# Mutating an antibody Fv against a PLAT domain-containing protein

The target is a PLAT domain-containing protein from Actinomycetes.

Target sequence: MMELNAESAIKAGGWDPRYAVTLAVAVQDGVAAALVDTNGDEADIDLDEYVRGPDGEWQEAGSGSADDQGTHWSWQMVSIWGRTSPGRTVEIEYLGVSHSTVALETGWWLFIAPSTDDSDALPRRIQR

Starting Fv, with its heavy chain (HC) and light chain (LC) each numbered sequentially: VH: QITLKESGPTLVKPTQTLTLTCTFSGFSFSSAIVVVSWIRQPPGKALEWLASIDADNFKEYNPSLKSRLTVTKDTSKNQVVLTMTNMDPVDTATYYCARGYYPKIDYWGQGTLVTVSS VL: DIQMTQSPSSLSTSVGDRVTITCRASQDVNSYLAWYQQKPGKAPKLLIYDATSLESGVASRFSGSGSGTDFTFTISSLQPEDVATYFCQQSRSYLYTFGQGTKLEIK

The two are predicted to dock like this:
Amino acid sequence: MMELNAESAIKAGGWDPRYAVTLAVAVQDGVAAALVDTNGDEADIDLDEYVRGPDGEWQEAGSGSADDQGTHWSWQMVSIWGRTSPGRTVEIEYLGVSHSTVALETGWWLFIAPSTDDSDALPRRIQR
Amino acid sequence: QITLKESGPTLVKPTQTLTLTCTFSGFSFSSAIVVVSWIRQPPGKALEWLASIDADNFKEYNPSLKSRLTVTKDTSKNQVVLTMTNMDPVDTATYYCARGYYPKIDYWGQGTLVTVSS
Amino acid sequence: DIQMTQSPSSLSTSVGDRVTITCRASQDVNSYLAWYQQKPGKAPKLLIYDATSLESGVASRFSGSGSGTDFTFTISSLQPEDVATYFCQQSRSYLYTFGQGTKLEIK
């Protein structure tokens, strides 16, 4: 089935490929998300969230307007994102575990994980 | 004790913009897990979710209404504001604000009936 | 859109009877399903979340079951104060959608 990447995220979100730019994509187990600059000017950033359906296709689970950093919780996943220098490593703590991700060429970074059924915990950025 | 209360006009003419304010107490936008939503119910019909906003200013909108909706918050006043443009008689409904604390929507305001007519 | 269809649309039964209301989702919503009670002129009240979990302070005669697309809400022994409209709500997607409701009356 279609992999969720910078190109396919535009199609999956129904965005206009002439203007929209994928800022970051994350895939983890059965969940995925993309940050999309919907107009190409970074004025309207969308976080589009997906879950893997029973047929193996990515199904829309959420879509919302994001600031240039933030955290979002849904029943299916948690997300945290931000902006920094391209190539810089960002460290994230979630449920007592350290993770890392890297800011892309865009300067944007995104971390996701499936939600747990016993916690209202949110991921947080660890200061280097 | 958690409460939410909707306020704003009860009568609006077609094409006008509706602005509703949700004033709440007993909780704050302490983290992104706390969400305030706007939900409406036309007389005798099902509830319809309109918009949500969280502590990190993440905003979600019903896609069929997104071009007409704006949700904002003022955390210093414990308020969430909904603006809905180009009102039409089909938008006549009771409008609720509600608090979500994942995984549930657990506290609702009493609602305010907004009638759209000439 | 995930559409929620409830059955029956209305129900009239006796105090002490077992009440069963069903909710069908047009797509798989896993267990992300809630049940609400709404009395005339009042805001909805949450009874069940995550398909089966009883909200704090809600009477134990209320229960929910099911997953995927087919869900059931049960009142084990109907009480006079249970006269209301009951409806389901899915939250698998951010576009929350609600069932049209089941009016419950006592004979």

All structures and binding outcomes here are computer predictions, not laboratory measurements.

## HC K59D and HC Y102W

The first candidate combines HC K59D in CDR-H2 with HC Y102W in CDR-H3, and predicted affinity decreases against the starting design, our initial reference. HC K59 makes a backbone-to-backbone hydrogen bond with target strand residue S65, while HC Y102 rests against target W73.

The mutant docks differently: HC D59 hydrogen bonds to target Q127, and HC W102 lies against target R83 through P86, T106 and G107. An added negative charge may suit the original, acidic site poorly, but the larger ring could also be responsible. Neither mutation is kept.

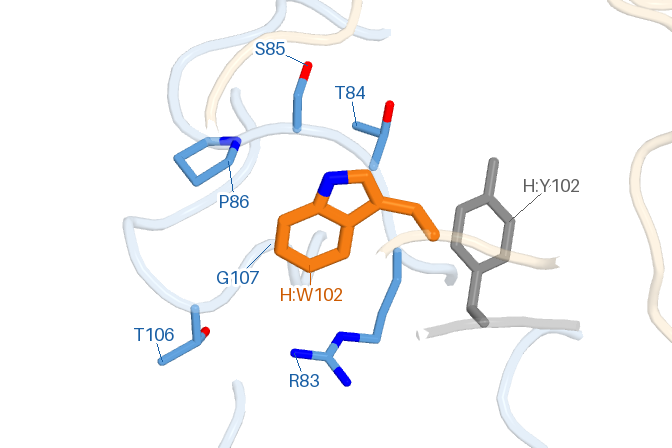
HC Y102W near target R83 to P86, T106 and G107, with the old binder overlaid on the new pose (old side chain gray, new orange, target blue). Each close-up shows one of several predicted models, with close polar atoms joined by dashes; the text goes by what most predictions agree on, which may be fewer bonds.

## HC K59Q and LC R92Q

Pairing HC K59Q with LC R92Q in CDR-L3 is predicted to diminish binding sharply. In the reference, both residues hydrogen bond through their backbones, to target S65 and Q76 respectively. Glutamine could do the same, so those bonds don't explain why the candidate cannot be placed reliably. Losing two positive charges against an acidic target is one possible cause.

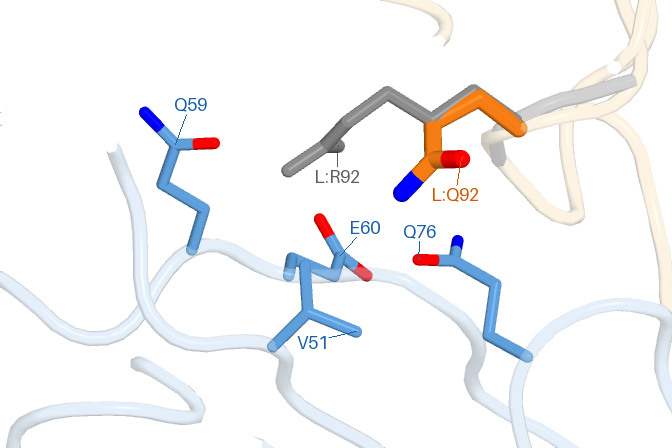
LC R92Q overlaid on the reference pose, beside target V51, Q59, E60 and Q76.

## HC N57Y and LC Y94R

With HC N57Y in CDR-H2 and LC Y94R in CDR-L3, the candidate comes out far behind in the prediction. HC N57 originally sits against target D67, and LC Y94 covers target G62 and S63.

No trustworthy complex emerges for the mutant. Glycine leaves a strand's backbone exposed, and a flexible arginine may cover it less well than a ring does. Tyrosine might also crowd target D67. The starting design remains the reference.

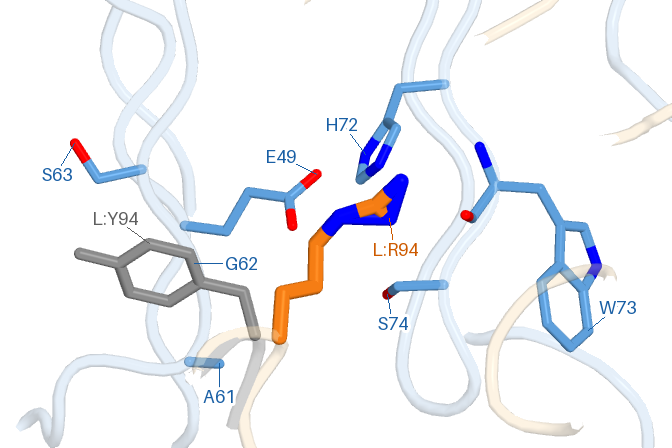
LC Y94R on the reference pose, among target E49, A61 to S63 and H72 to S74.

## HC S31T and HC P103I

The candidate carrying HC S31T in CDR-H1 and HC P103I in CDR-H3 is expected to be a much weaker binder. HC S31 only grazes target L122, whereas HC P103 leans on target W75.

Isoleucine preserves the hydrophobic character but gives up proline's restraint on the backbone, which may help shape the loop. That is a guess, since the docking is uncertain and threonine's effect cannot be separated out. Both mutations are dropped.

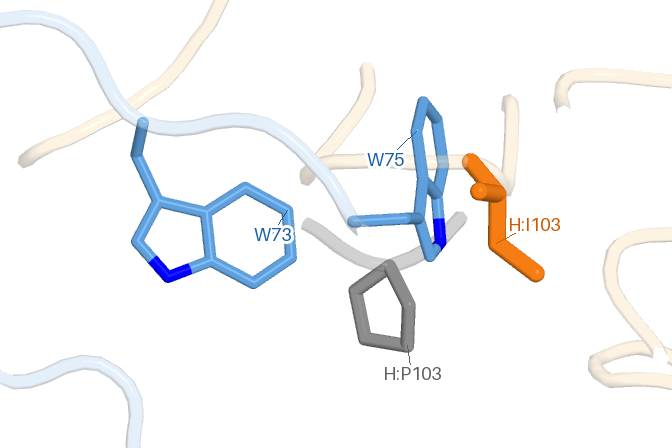
HC P103I superimposed on the reference pose, next to target W73 and W75.

## HC F58H and LC S91Y

HC F58H in CDR-H2 comes with LC S91Y in CDR-L3, and predicted affinity decreases steeply. HC F58 nestles among target L47, G64, S65, A66, H72 and W81, while LC S91 just brushes target W75.

The mutant has no dependable binding mode. A smaller, more polar histidine is probably a poor match for a pocket containing leucine and tryptophan, though the added tyrosine may also lack room.

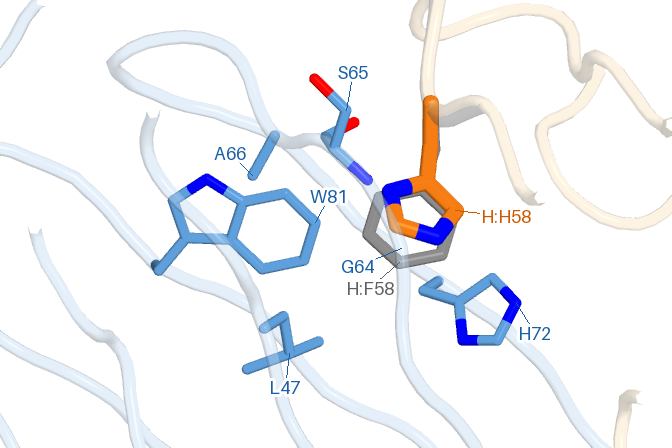
HC F58H on the reference pose, surrounded by target L47, G64 to A66, H72 and W81.

## HC F58L

On its own, HC F58L is predicted to diminish binding greatly. This single change leaves the Fv without a convincing placement. Leucine is hydrophobic too, so the pocket seems to need more than grease, perhaps phenylalanine's reach and flat face beside target H72 and W81. The reference is still the starting design.

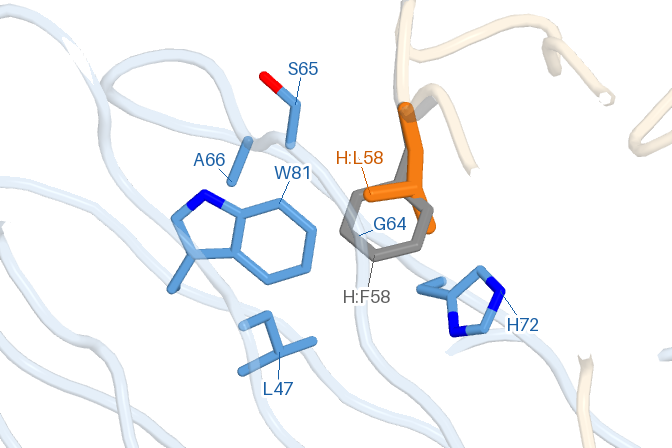
HC F58L overlaid on the reference pose, with target L47, G64 to A66, H72 and W81.

## LC R92W and LC Y94W

Two CDR-L3 mutations, LC R92W and LC Y94W, are together predicted to boost binding. LC W92 preserves the backbone hydrogen bond to target Q76 and adds packing against target V51. Where LC Y94 covered target G62 and S63, LC W94 lies along E60, A61 and G62.

Broad indole rings plausibly suit this surface of small side chains and exposed backbone, although their individual shares are unknown. A positive charge at LC 92 is evidently dispensable here, which weakens the charge explanation for the glutamine candidate. This design becomes the reference.

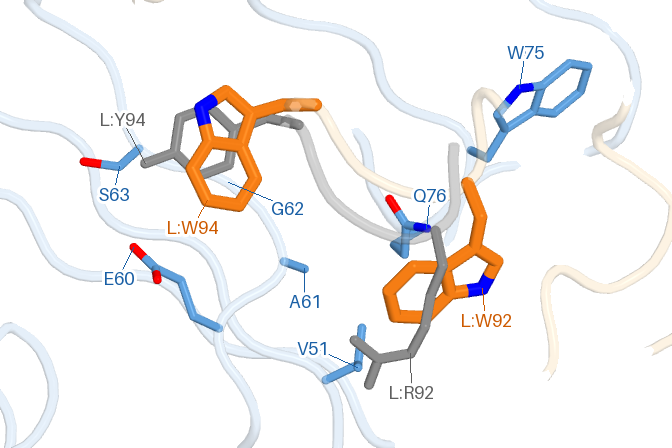
LC Y94W and LC R92W with target V51, E60 to S63, W75 and Q76.

## HC F58S and LC W94S

Introducing HC F58S and LC W94S puts the candidate far behind the new reference in the prediction. Serine is probably too small and polar to replace either the ring in the pocket by target L47 and W81 or the indole over target E60 to G62. The modelled complex is too uncertain to show new contacts, and both aromatics stay.

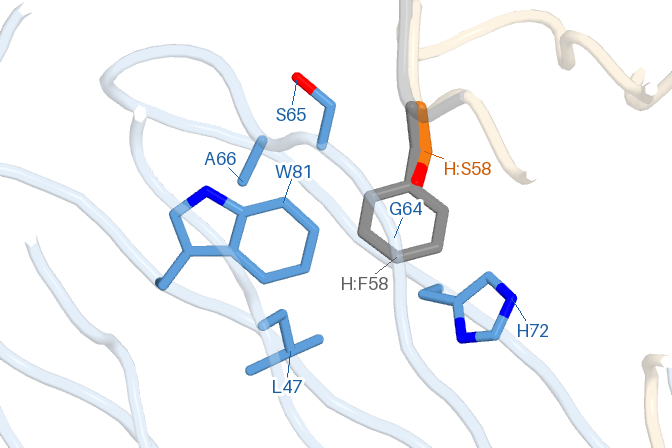
HC F58S placed on the reference pose, amid target L47, G64 to A66, H72 and W81.

## HC A32V

With HC A32V alone in CDR-H1, predicted affinity increases. Alanine contacts target T71, and valine holds that contact while also reaching target L122. The neighboring HC I33 gives up its own contact with that leucine, and LC W92 picks up target W75.

Valine's two extra methyl groups appear to fill a small gap between the target's threonine and leucine. The mutation joins the two LC tryptophans in the reference.

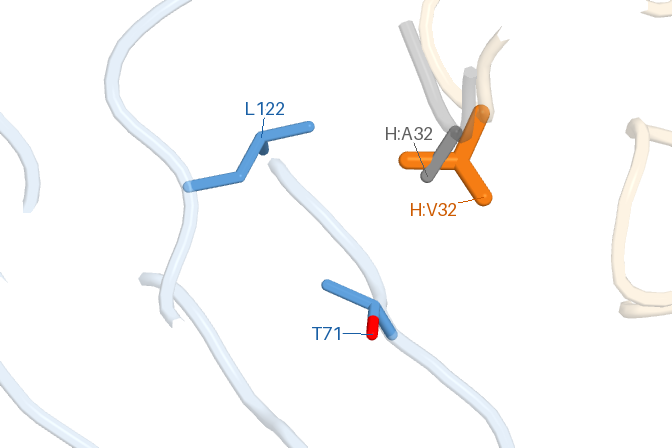
HC A32V beside target T71 and L122.

## HC D54Y and HC N57S

Combining HC D54Y and HC N57S in CDR-H2 is expected to give a far weaker binder. In the reference, HC D54 only skims target T71 and H72, while HC N57 both touches and hydrogen bonds to target D67.

The candidate's position on the target is unresolved. Serine may fall short of target D67, and tyrosine may be too bulky at HC 54. Both replacements of HC N57 so far fit a preference for a mid-sized polar residue, but neither is tested alone. The pair is discarded.

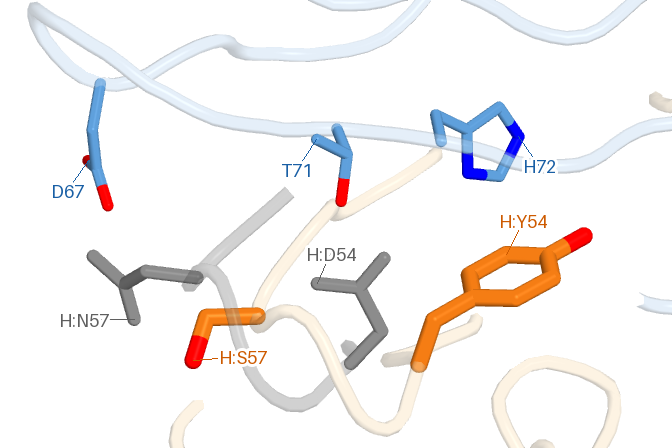
HC D54Y and HC N57S near target D67, T71 and H72.

## HC D56T and HC Y102A

HC D56T in CDR-H2 plus HC Y102A in CDR-H3 brings a large decrease in predicted affinity. Threonine retains aspartate's hydrogen bond to the backbone of target T71, but packs against that residue instead of G70. HC A102 touches target W73 and W75, yet lacks the backbone hydrogen bond that HC Y102 makes to target S119.

Nearby, HC V32 trades target T71 for W73 and D120, HC I33 leaves target S119, and HC N57 loses its hydrogen bond to target D67. A new bond from HC S31 to target D120 apparently cannot offset this rearrangement and the missing ring. The reference stands.

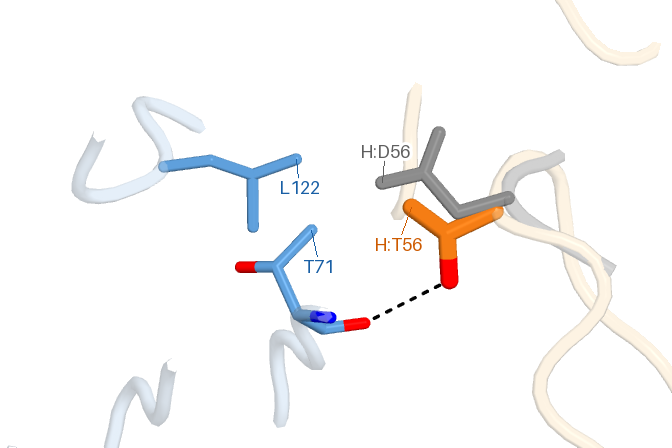
HC D56T by target T71 and L122, with the old binder overlaid on the new pose.

## HC I33Q and HC K59L

The candidate with HC I33Q in CDR-H1 and HC K59L comes out a long way behind in the prediction. The local contacts alone don't explain it. HC Q33 keeps isoleucine's contact with target S119, adds a hydrogen bond to it and reaches target W73, while HC L59 retains the backbone pairing with target S65.

However, the Fv shifts. HC E60 and HC Y61 gain hydrogen bonds to target H72 and D46 respectively, but HC D56 lets go of target G70 and T71, and HC V32 moves from target T71 to W73. The lost grip may matter more than the added bonds. Neither mutation carries forward.

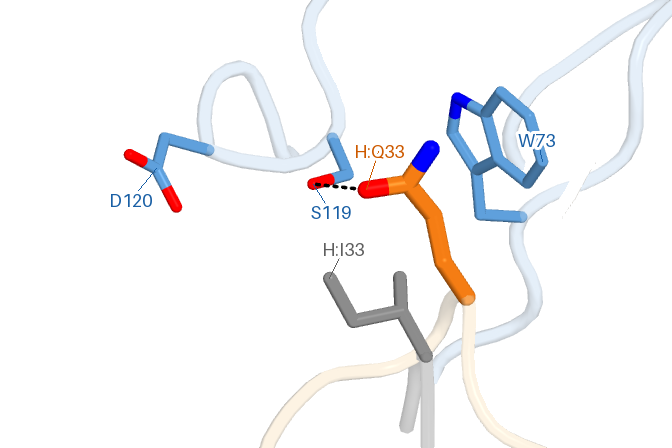
HC I33Q alongside target W73, S119 and D120.

## HC F58L in the current reference

HC F58L returns, now alongside HC V32 and the LC tryptophans, and is again predicted to diminish binding severely. As before, no reliable docking is found without the phenyl ring near target L47, H72 and W81. Improved packing elsewhere does not seem to compensate, so HC F58 stays.

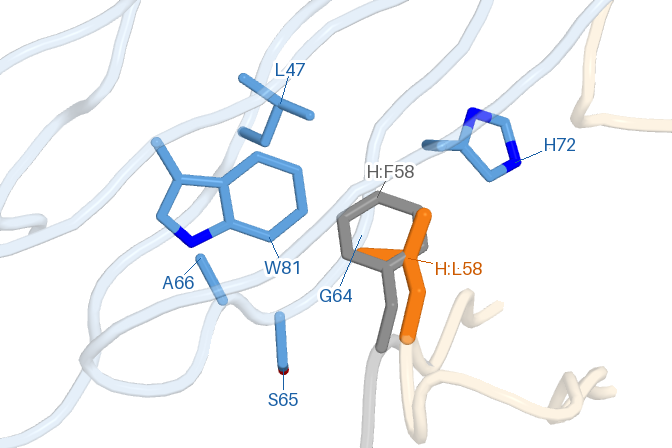
HC F58L with target L47, G64 to A66, H72 and W81.

## HC E60S and LC S93N

HC E60S in CDR-H2 together with LC S93N in CDR-L3 comes out ahead in the prediction. HC E60 makes only glancing contact with target S63, G64 and H72, and serine still brushes the first two. LC S93 has no consistent partner, whereas LC N93 hydrogen bonds to the backbone of target A61.

The flanking residues adjust too. LC W94 gains a hydrogen bond to the backbone of target S63, and LC W92 leaves target W75 to settle against A61 and, once more, V51. Asparagine may seat CDR-L3 more snugly, and removing a glutamate may ease repulsion from the acidic target. Either could account for the gain, and both are kept.

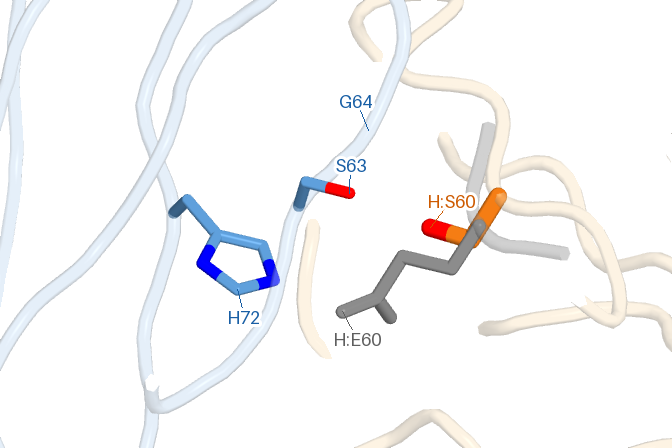
HC E60S next to target S63, G64 and H72.

## The resulting Fv

The best design carries HC A32V, HC E60S, LC R92W, LC S93N and LC Y94W. It is expected to be a much stronger binder than the starting Fv, and its interface is modelled with confidence.

Final sequence: VH: QITLKESGPTLVKPTQTLTLTCTFSGFSFSSVIVVVSWIRQPPGKALEWLASIDADNFKSYNPSLKSRLTVTKDTSKNQVVLTMTNMDPVDTATYYCARGYYPKIDYWGQGTLVTVSS VL: DIQMTQSPSSLSTSVGDRVTITCRASQDVNSYLAWYQQKPGKAPKLLIYDATSLESGVASRFSGSGSGTDFTFTISSLQPEDVATYFCQQSWNWLYTFGQGTKLEIK

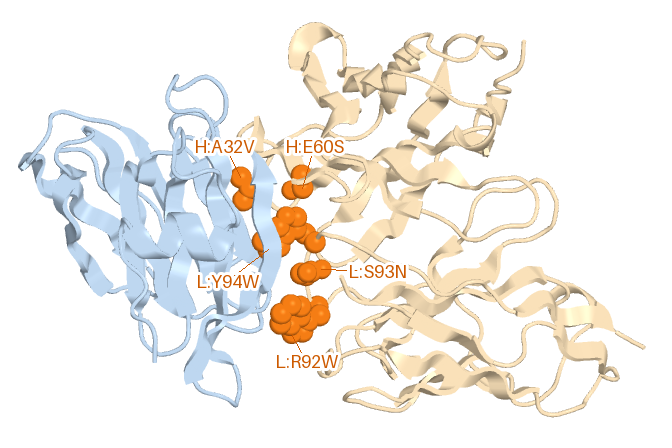
The whole final complex, with the target pale blue, the binder pale orange and side chains that differ from the start as orange spheres.

## What this target wants from a binder

The predictions most clearly favor phenylalanine at HC 58, in the pocket around target L47, H72 and W81. They also favor valine over alanine at HC 32, bridging target T71 and L122. Single mutations support both preferences.

In CDR-L3, the favored combination is tryptophan at LC 92 and 94 with asparagine between them, alongside serine at HC 60. This lays broad rings and hydrogen bonds along the target's A61 to S63 strand, though the evidence comes from paired changes.

More tentatively, the predictions favor keeping polar HC D56 and N57 by target T71 and D67, aromatic HC Y102 on target W73, and rigid HC P103 on target W75. The final interface also retains HC K59's backbone pairing with target S65 and three untested contacts: HC K66's salt bridge to target D46, HC Y101's hydrogen bond to target D120, and LC Y32 against target W75.

They argue against replacing interface aromatics with smaller or more polar residues, and against gaining hydrogen bonds at the cost of the hold around target T71.